Tuning a nanobody against a bacterial AP endonuclease

The target is a bacterial AP endonuclease, a type of repair enzyme that cuts DNA where a base is missing. The site lies on one flank of the protein, where the end of a helix meets neighboring loops and strands. All structures here are computed rather than measured, and each effect described rests on how a structure prediction model rates the interface.

Target sequence: MVSYCMPRARIPLLVNVPYPSVRSNIERMMALEVGVEVFVSNNLIDEIDLDEAKRVGQELRGRAIPCTLHAPYMDLSPGGVDRKVVEISRDRLKRAIEIANLMEARGIVCHPGYDRWRFGGHEQLWLDNSVETWGQVLKEADKGLLVMVENIFEEEPATLLSLLGHFKDRLWYCFDSGHFNLFSKLPVEEWLVPLKDHLREFHLHDNHGRSDEHLPIGRGSFPFRELRQFLQRLPDIVCVAEIANEEMVIDAIKSARAYLT

Starting nanobody: QVQLQESGGGLVQAGGSLRLSCAASGNISSNSLMGWYRQAPGKEREFVASILYDGTAFYADSVKGRFTISRDNAKNTVYLQMNSLKPEDTAVYYCAVGQPRGRRRWDYDTYWGQGTQVTVSS

In silico complex, binder last:
Amino acid sequence: MVSYCMPRARIPLLVNVPYPSVRSNIERMMALEVGVEVFVSNNLIDEIDLDEAKRVGQELRGRAIPCTLHAPYMDLSPGGVDRKVVEISRDRLKRAIEIANLMEARGIVCHPGYDRWRFGGHEQLWLDNSVETWGQVLKEADKGLLVMVENIFEEEPATLLSLLGHFKDRLWYCFDSGHFNLFSKLPVEEWLVPLKDHLREFHLHDNHGRSDEHLPIGRGSFPFRELRQFLQRLPDIVCVAEIANEEMVIDAIKSARAYLT
Amino acid sequence: QVQLQESGGGLVQAGGSLRLSCAASGNISSNSLMGWYRQAPGKEREFVASILYDGTAFYADSVKGRFTISRDNAKNTVYLQMNSLKPEDTAVYYCAVGQPRGRRRWDYDTYWGQGTQVTVSS
């Protein structure tokens, strides 16, 4: 008698869930066949019980639920110039990585802290400060944890590619389609091709190019057809359906699953 | 490659018991996850129970207290003892093995058996 393996694995689909809500949503995640990207907010990070985080991670693992984290980002500046703000930013990132290690997460998504308003004309300063920060922060990551930076305000891939180049095989990239649609000066292919070897995660949501609406895939102007062809060539990635409204989560999951199939 | 062979299904009266077995062949990691899922006619496949290599077990709420999962790591075999069976437990039961992909403990390739029918009559 010959048993059968499952067909080729699908790209895992995750949804964003605040840390306090993860445990109570495990049965729902299983029913929807989604994993979780756990948001660790600034106001929670000092209150998370590390033994509990380990147990939550074990519960997710025991049910084969993929898990990533999203680090706090509000008011943080990993590449900033104010020494005290940078020290706080490093501390927050290290603690978020400690939680990701304990949960045995696949990876953790972090904001790079770049924007043209603060650092235009001073990109090397931001890069030098960022290299110092990530050089310290990455030492805390367990082997195999994917520490990722996400595009937020970047107009071109060069900004993040410069940072990633300092940490080959240690720092990875998360592509956010909504942020791209707001700020990119390049077509999606020209953006992604230079970054393709660093890509490990996608945040999928839509908007009309004017504000960060977090619409379901296909409800705005982001060129999802062009992205789909690129996704099909990438091994070892996950996708997060990002939606701001809990009431829209089911529709967002359905849209993302149809898109990825 | 992992190959799975389920056994132990059948017809049983409500209140009765069955024990399912699933033997896995091939190289099974000490980080593997073994488990059982079920699918009733017209319904989606649902989680029943799983067990880590160290014996830590997890159960769906609908079976907790009635079903017990165990594994024999020397034989690469997972068992599901099903007690106090109800007609609602009628389904095809599938063995599943999650193998860590490459060197990453948190990422699994999941292998499935062909399934074994469990029918609980009233």
């Amino acid at each position: 008698m010959v048993s059968y393996c499952m067909p080729r694995a699908r790209i895992p689909l995750l949804v964003n869930v605040p840390y306090p809500s993860v445990r109570s949503n495990i049965e729902r995640m299983m029913a929807l066949e989604v994993g979780v990207e756990v948001f660790v907010s600034n106001n929670l990070i000092d209150e998370i019980d590390l033994d509990e985080a380990k147990r939550v991670g074990q519960e997710l693992r025991g049910r084969a639920i993929p898990c990533t984290l999203h680090a706090p980002y509000m008011d943080l500046s990993p590449g900033g110039v104010d020494r005290k703000v940078v020290e706080i930013s490093r501390d927050r990132l290290k603690r978020a990585i400690e939680i990701a290690n304990l949960m045995e997460a696949r990876g953790i998504v972090c904001h790079p802290g770049y924007d043209r308003w603060r650092f235009g004309g001073h990109e090397q300063l931001w890069l030098d400060n960022s290299v110092e920060t990530w050089g310290q922060v990455l030492k805390e990551a367990d082997k195999g944890l994917l520490v990722m930076v996400e595009n937020i305000f970047e107009e071109e891939p060069a900004t993040l590619l410069s940072l990633l180049g300092h940490f080959k095989d240690r720092l990875w990239y998360c592509f956010d389609s909504g942020h791209f649609n707001l700020f990119s000066k390049l077509p999606v292919e020209e953006w992604l091709v230079p970054l393709k070897d660093h890509l490990r995660e996608f945040h999928l949501h839509d908007n009309h190019g004017r504000s960060d609406e977090h619409l379901p895939i296909g409800r705005g102007s982001f060129p999802f057809r062009e992205l789909r062809q690129f996704l099909q060539r990438l091994p070892d990635i996950v996708c997060v359906a990002e939606i701001a409204n809990e009431e829209m989560v089911i529709d967002a999951i359905k849209s993302a699953r149809a898109y990825l199939t | 490659q992992v190959q799975l062979q389920e056994s132990g299904g059948g017809l049983v009266q409500a209140g009765g018991s069955l024990r399912l077995s699933c033997a896995a062949s091939g190289n099974i990691s000490s980080n593997s996850l073994m488990g059982w899922y079920r699918q009733a006619p017209g319904k989606e496949r649902e989680f029943v129970a799983s067990i880590l290599y160290d014996g830590t077990a997890f159960y769906a709420d609908s079976v907790k207290g009635r079903f017990t999962i165990s594994r024999d790591n020397a034989k690469n075999t997972v068992y599901l003892q099903m007690n106090s069976l109800k007609p609602e437990d009628t389904a095809v039961y599938y063995c599943a093995v999650g193998q860590p992909r490459g060197r990453r403990r948190w990422d699994y390739d999941t292998y499935w058996g062909q399934g074994t029918q469990v029918t609980v009559s009233s």

Residues are numbered sequentially along each chain, not by an antibody scheme. At the start, the nanobody's CDR1, CDR2 and framework gather around target residues Q58 to A64, while CDR3 reaches toward target E104, R106 and D236. Each step alters the nanobody and is compared with the baseline, the best design up to that point.

The first change is L33I, in CDR1, and the variant is predicted to bind worse. The original leucine rests against target G62 and A64, whose small size leaves a shallow surface to cover. With isoleucine, the model cannot place the nanobody reliably. The two side chains are equal in size, but isoleucine branches nearer the backbone, which may spoil the fit. Leucine stays.

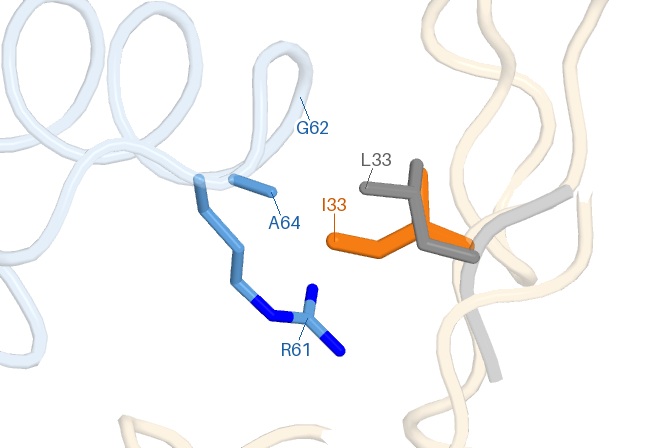
L33I beside target R61, G62 and A64, with the old side chain in gray, the new one in orange and target residues in blue. These views use one predicted model apiece and draw its polar contacts as dashes; the text follows the consensus of the predictions, so the two can differ.

With L33V, predicted binding is also weaker, and the docking is again uncertain. Valine branches like isoleucine and is shorter, so it may fail to reach target G62 and A64 as leucine does. A hydrophobic side chain alone is evidently not enough.

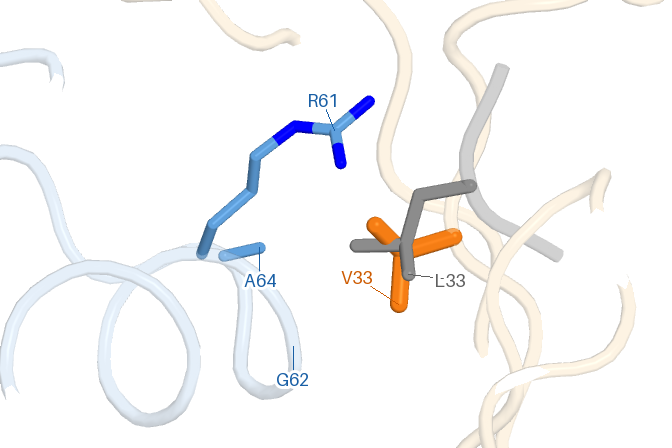
L33V with target R61, G62 and A64.

L33K gives a nanobody that is less likely to bind, by the model. No dependable arrangement emerges. Lysine has the reach, but it brings a positive charge to a small nonpolar patch flanked by target R61 and R63. Taken together, these substitutions suggest that both the shape and the neutrality of leucine matter, and the starting design remains the baseline.

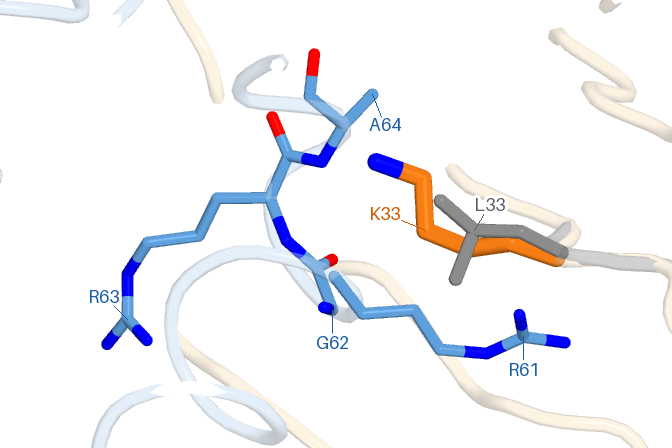
L33K with target residues R61 through A64.

Next comes R104Y, in CDR3, which is predicted to bind more tightly. The arginine forms a salt bridge with target D236 but also sits near the like charge of target R200. Tyrosine gives up both interactions and lies against target R106, while the nanobody's W106 gains contacts with target R61 and E104, including a hydrogen bond to the E104 backbone. A neutral ring plausibly suits this mixed-charge surface better than a charge that is attracted and repelled at once. R104Y enters the baseline.

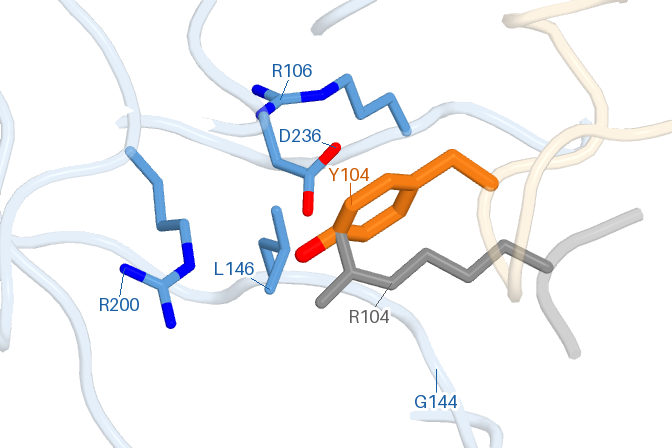
R104Y among target R106, L146, R200 and D236.

Predicted binding is stronger with L52E, in CDR2. Leucine merely leans on target R61, whereas glutamate forms a salt bridge with it, and the nanobody shifts on the target. The likely benefit is that an exposed arginine now has a partner of opposite charge. The baseline now carries L52E and R104Y.

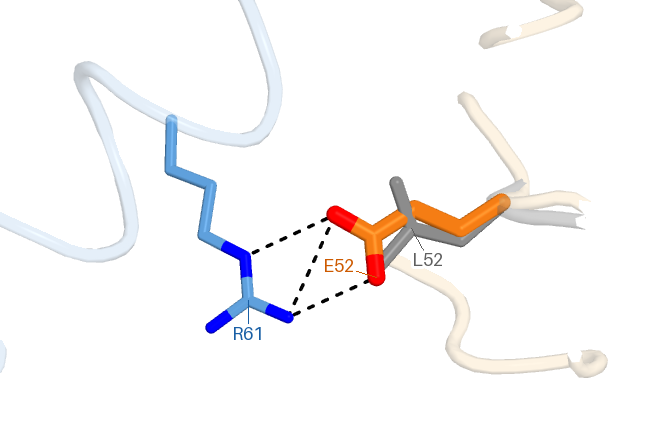
L52E next to target R61.

R105S, in CDR3, is predicted to bind much worse. In the baseline, the nanobody's R105 lies near target R61, so removing its charge might seem helpful. Yet the serine variant has no well-defined position on the target. The contacts do not explain this loss, and the change is set aside.

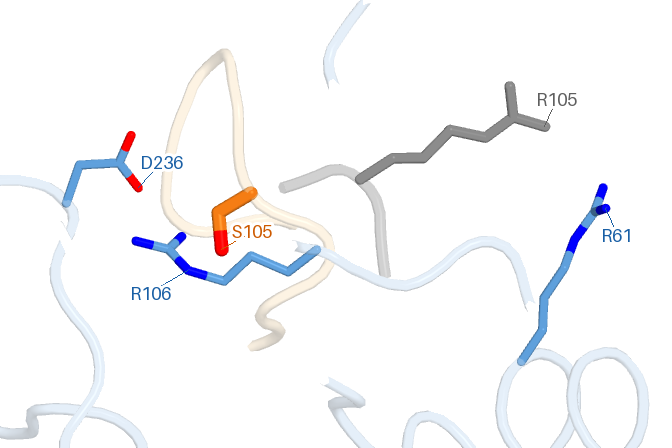
R105S with target R61, R106 and D236.

The CDR2 change F58Y is predicted to bind more weakly. Like phenylalanine, tyrosine covers target Q58, R61 and G62, and it adds a hydrogen bond to R61. However, the nanobody shifts, and its Y104 leaves target P66 and R106 for L146 and D236, while its D107 forms a salt bridge with target R106. The new polar contacts apparently do not pay for the rearrangement, so phenylalanine stays.

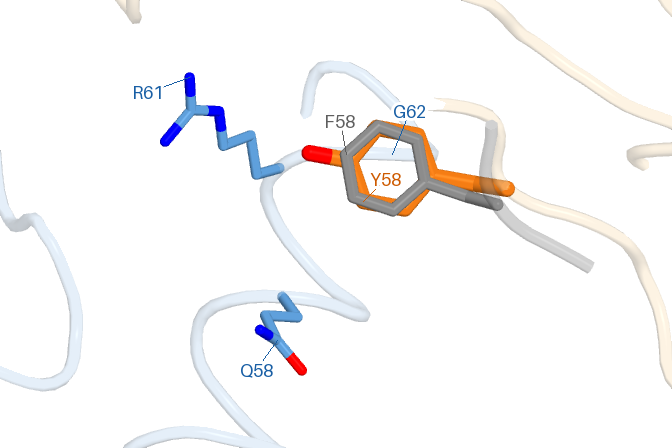
F58Y against target Q58, R61 and G62.

G102H, in CDR3, makes the nanobody far less likely to bind, by the model. The glycine has no consistent contact with the target, and histidine only grazes target D236. As the complex rearranges, the nanobody's Y104 loses target P66 and R106, although its Y37 and W106 gain contacts with target M30 and R106, respectively. Glycine may allow a loop conformation that a bulky residue hinders. The baseline is unchanged.

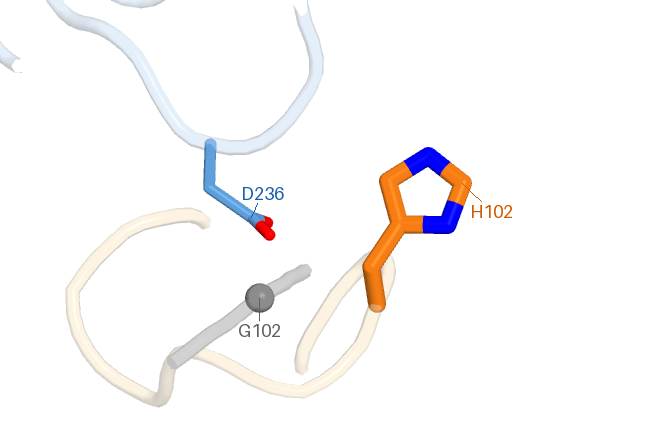
G102H near target D236.

The next step combines R105S with D107A, both in CDR3, and the pair is predicted to bind better. Serine removes the positive charge near target R61 and just brushes D236. Alanine keeps the contact that aspartate makes with target P12, but without holding a charge against a nonpolar ring. The nanobody also moves. Its R101 and Y104 reach target A9, with Y104 leaving P66, and framework Y37 meets target M30 as F47 lets go of it.

Since R105S alone is predicted to be very harmful, its effect depends on context. One possibility is that removing both opposite charges lets the loop settle in a way that removing only the positive one does not. D107A is never tested alone, so the gain belongs to the pair, and both join the baseline.

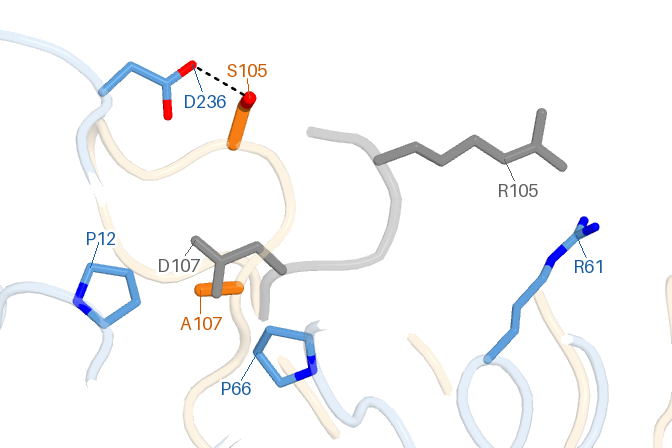
R105S and D107A with target P12, R61, P66 and D236.

When F58Y is paired with the reversion Y104R, predicted binding is weaker. Y58 covers the same target residues as the phenylalanine it replaces. The larger difference is at nanobody position 104, where the baseline tyrosine now nestles among target A9, R10, I11, P12, D236 and I237. Arginine trades this broad contact for a salt bridge with D236, and the nanobody's R101 loses target A9. Each change agrees with an earlier comparison, but their shares of this loss cannot be separated. Neither is kept.

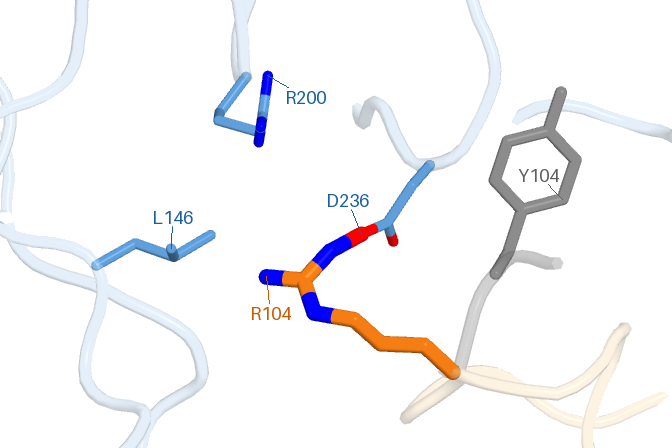
Y104R with target L146, R200 and D236.

The variant E52M is predicted to bind far more weakly, and the model no longer settles on a binding arrangement. Methionine is similar to glutamate in length but cannot form the salt bridge with target R61. Because glutamate also outperforms leucine in the predictions, the negative charge is probably what counts here, and E52 stays.

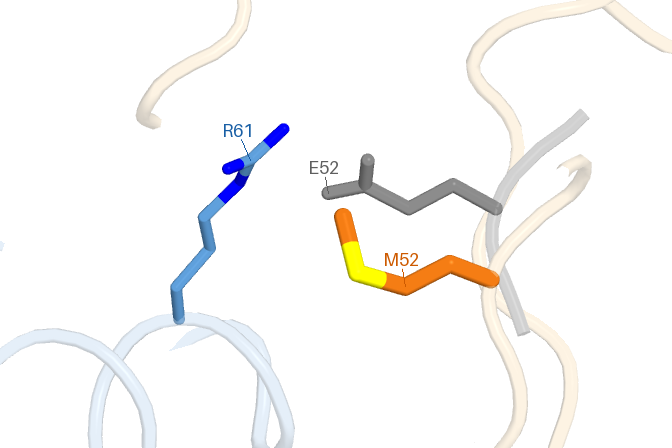
E52M beside target R61.

Predicted binding is much weaker with A107R as well. Alanine fits against target P12, while the arginine variant cannot be docked with any certainty. A long, positive side chain may crowd this spot and be repelled by target R8 and R10 in the same loop. Alanine is retained.

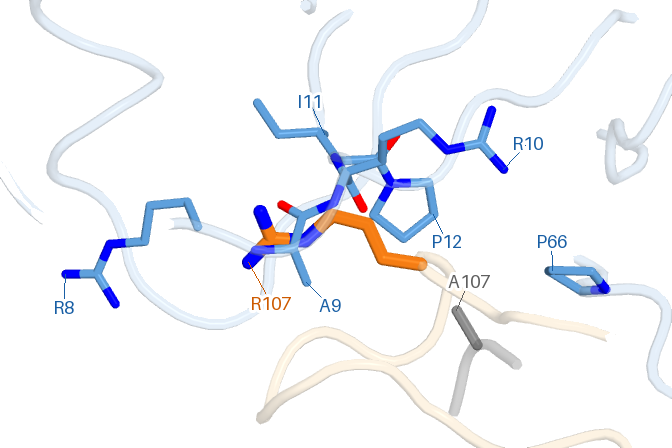
A107R alongside target R8 through P12, and P66.

F58L and W106Y together leave the nanobody far less likely to bind, by the model. In the baseline, its F58 covers target Q58, R61 and G62, and its W106 sits among target L14, P66, R106 and V238. Both replacements offer less flat surface for packing, and the predicted complex becomes unreliable. Either change, or both, could be responsible, and the original rings stay.

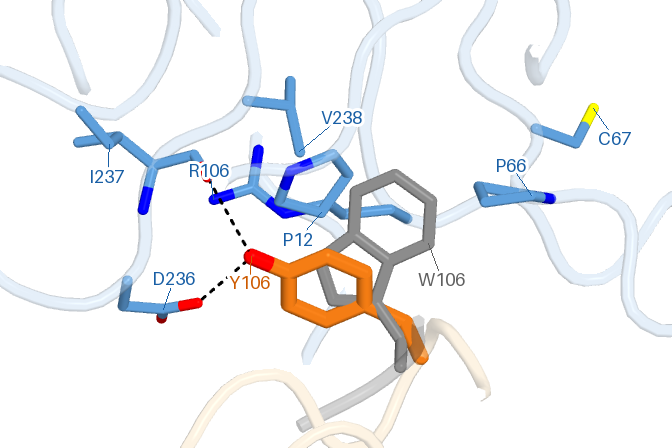
W106Y with target residues including P12, P66, R106 and V238.

R103M, in CDR3, is predicted to bind much worse. Although the arginine is close to the like charge of target R8, it hydrogen bonds to the backbone of target Q232 and L234 and lies along P235. Methionine makes no lasting contact. Elsewhere, the nanobody's R101 slides from target A9 and R10 to P12, and its W106 loses target L14. The backbone hydrogen bonds seem to anchor the loop and outweigh the repulsion, so R103 stays.

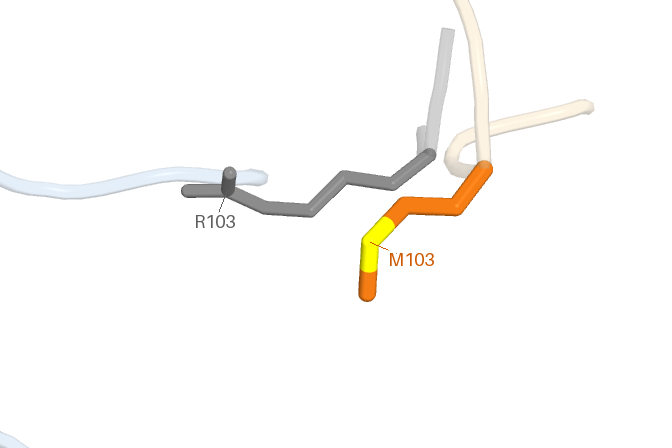
R103M, with no target residue near enough to be drawn.

For the CDR3 pair R101V and Y104I, predicted binding is far weaker. Valine preserves the contacts with target A9 and R10 and removes a like charge beside R10. Isoleucine, however, only skims target R106 and D236, in place of tyrosine's broad contact. The nanobody's W106 loses target L14 and V238 while gaining E104, and its D109 forms a salt bridge with target R10. Loss of the tyrosine ring is a plausible cause, though this step does not isolate it. The baseline holds.

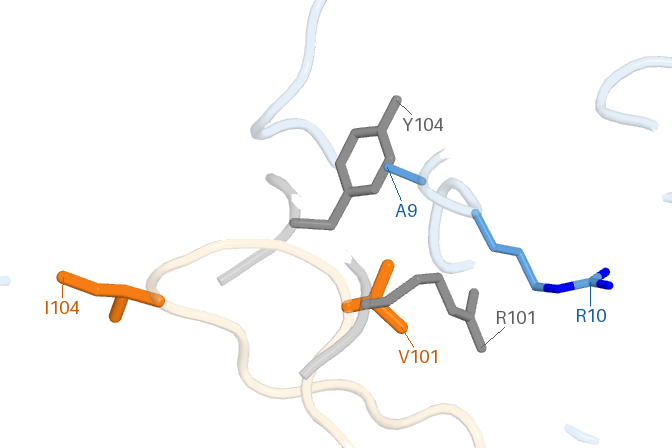
R101V and Y104I with target A9 and R10.

T56D, in CDR2, is predicted to bind much more weakly. Threonine makes only slight contact with target R61, and aspartate forms a salt bridge with it, so the contacts alone do not account for the result. The nanobody's E52 already pairs with that arginine in the baseline, and a further negative charge may compete with it or be costly to shield from water. Threonine stays.

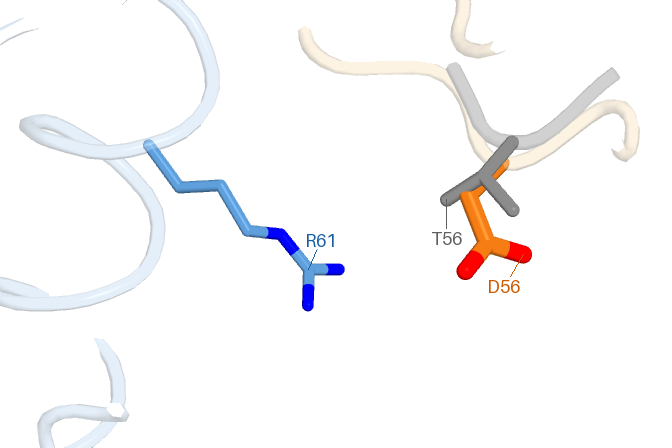
T56D next to target R61.

The best design overall carries L52E, R104Y, R105S and D107A. It is predicted to bind far better than the starting nanobody, and the model is confident in its interface.

Final nanobody: QVQLQESGGGLVQAGGSLRLSCAASGNISSNSLMGWYRQAPGKEREFVASIEYDGTAFYADSVKGRFTISRDNAKNTVYLQMNSLKPEDTAVYYCAVGQPRGRYSWAYDTYWGQGTQVTVSS

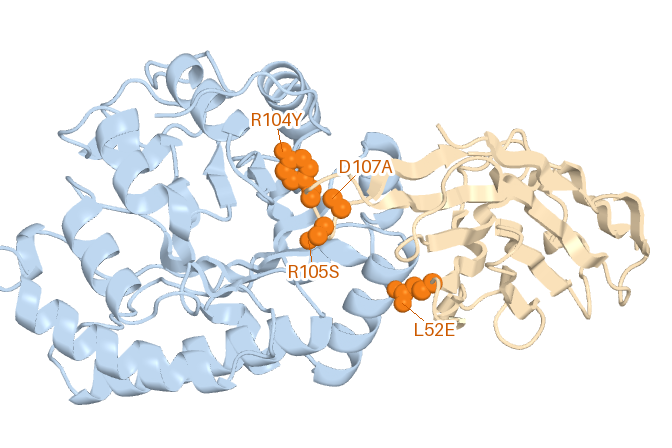
The final complex, with the target in pale blue, the nanobody in pale orange and side chains that differ from the start as orange spheres.

The predictions favor a binder that holds two neighboring regions of this target. Around target Q58 to A64, they favor leucine at nanobody position 33, glutamate at 52 to pair with target R61, and phenylalanine at 58, with the nanobody's S50 hydrogen bonding to the backbone of target G62. Across the target loops containing A9 to P12 and L234 to I237, they favor arginine at nanobody position 103 for backbone hydrogen bonds, tyrosine at 104 for broad packing, and small, neutral residues at 105 and 107, introduced together. The nanobody's W106 covers the largely nonpolar patch of target L14, P66 and V238, although its role is not tested alone.

The predictions argue against isoleucine, valine or lysine at nanobody position 33, tyrosine at 58, histidine in place of glycine at 102, arginine at 107, and an extra acid at 56. On this surface, a new salt bridge or hydrogen bond does not guarantee stronger predicted binding, and each has to be weighed against the packing and loop placement it may disturb.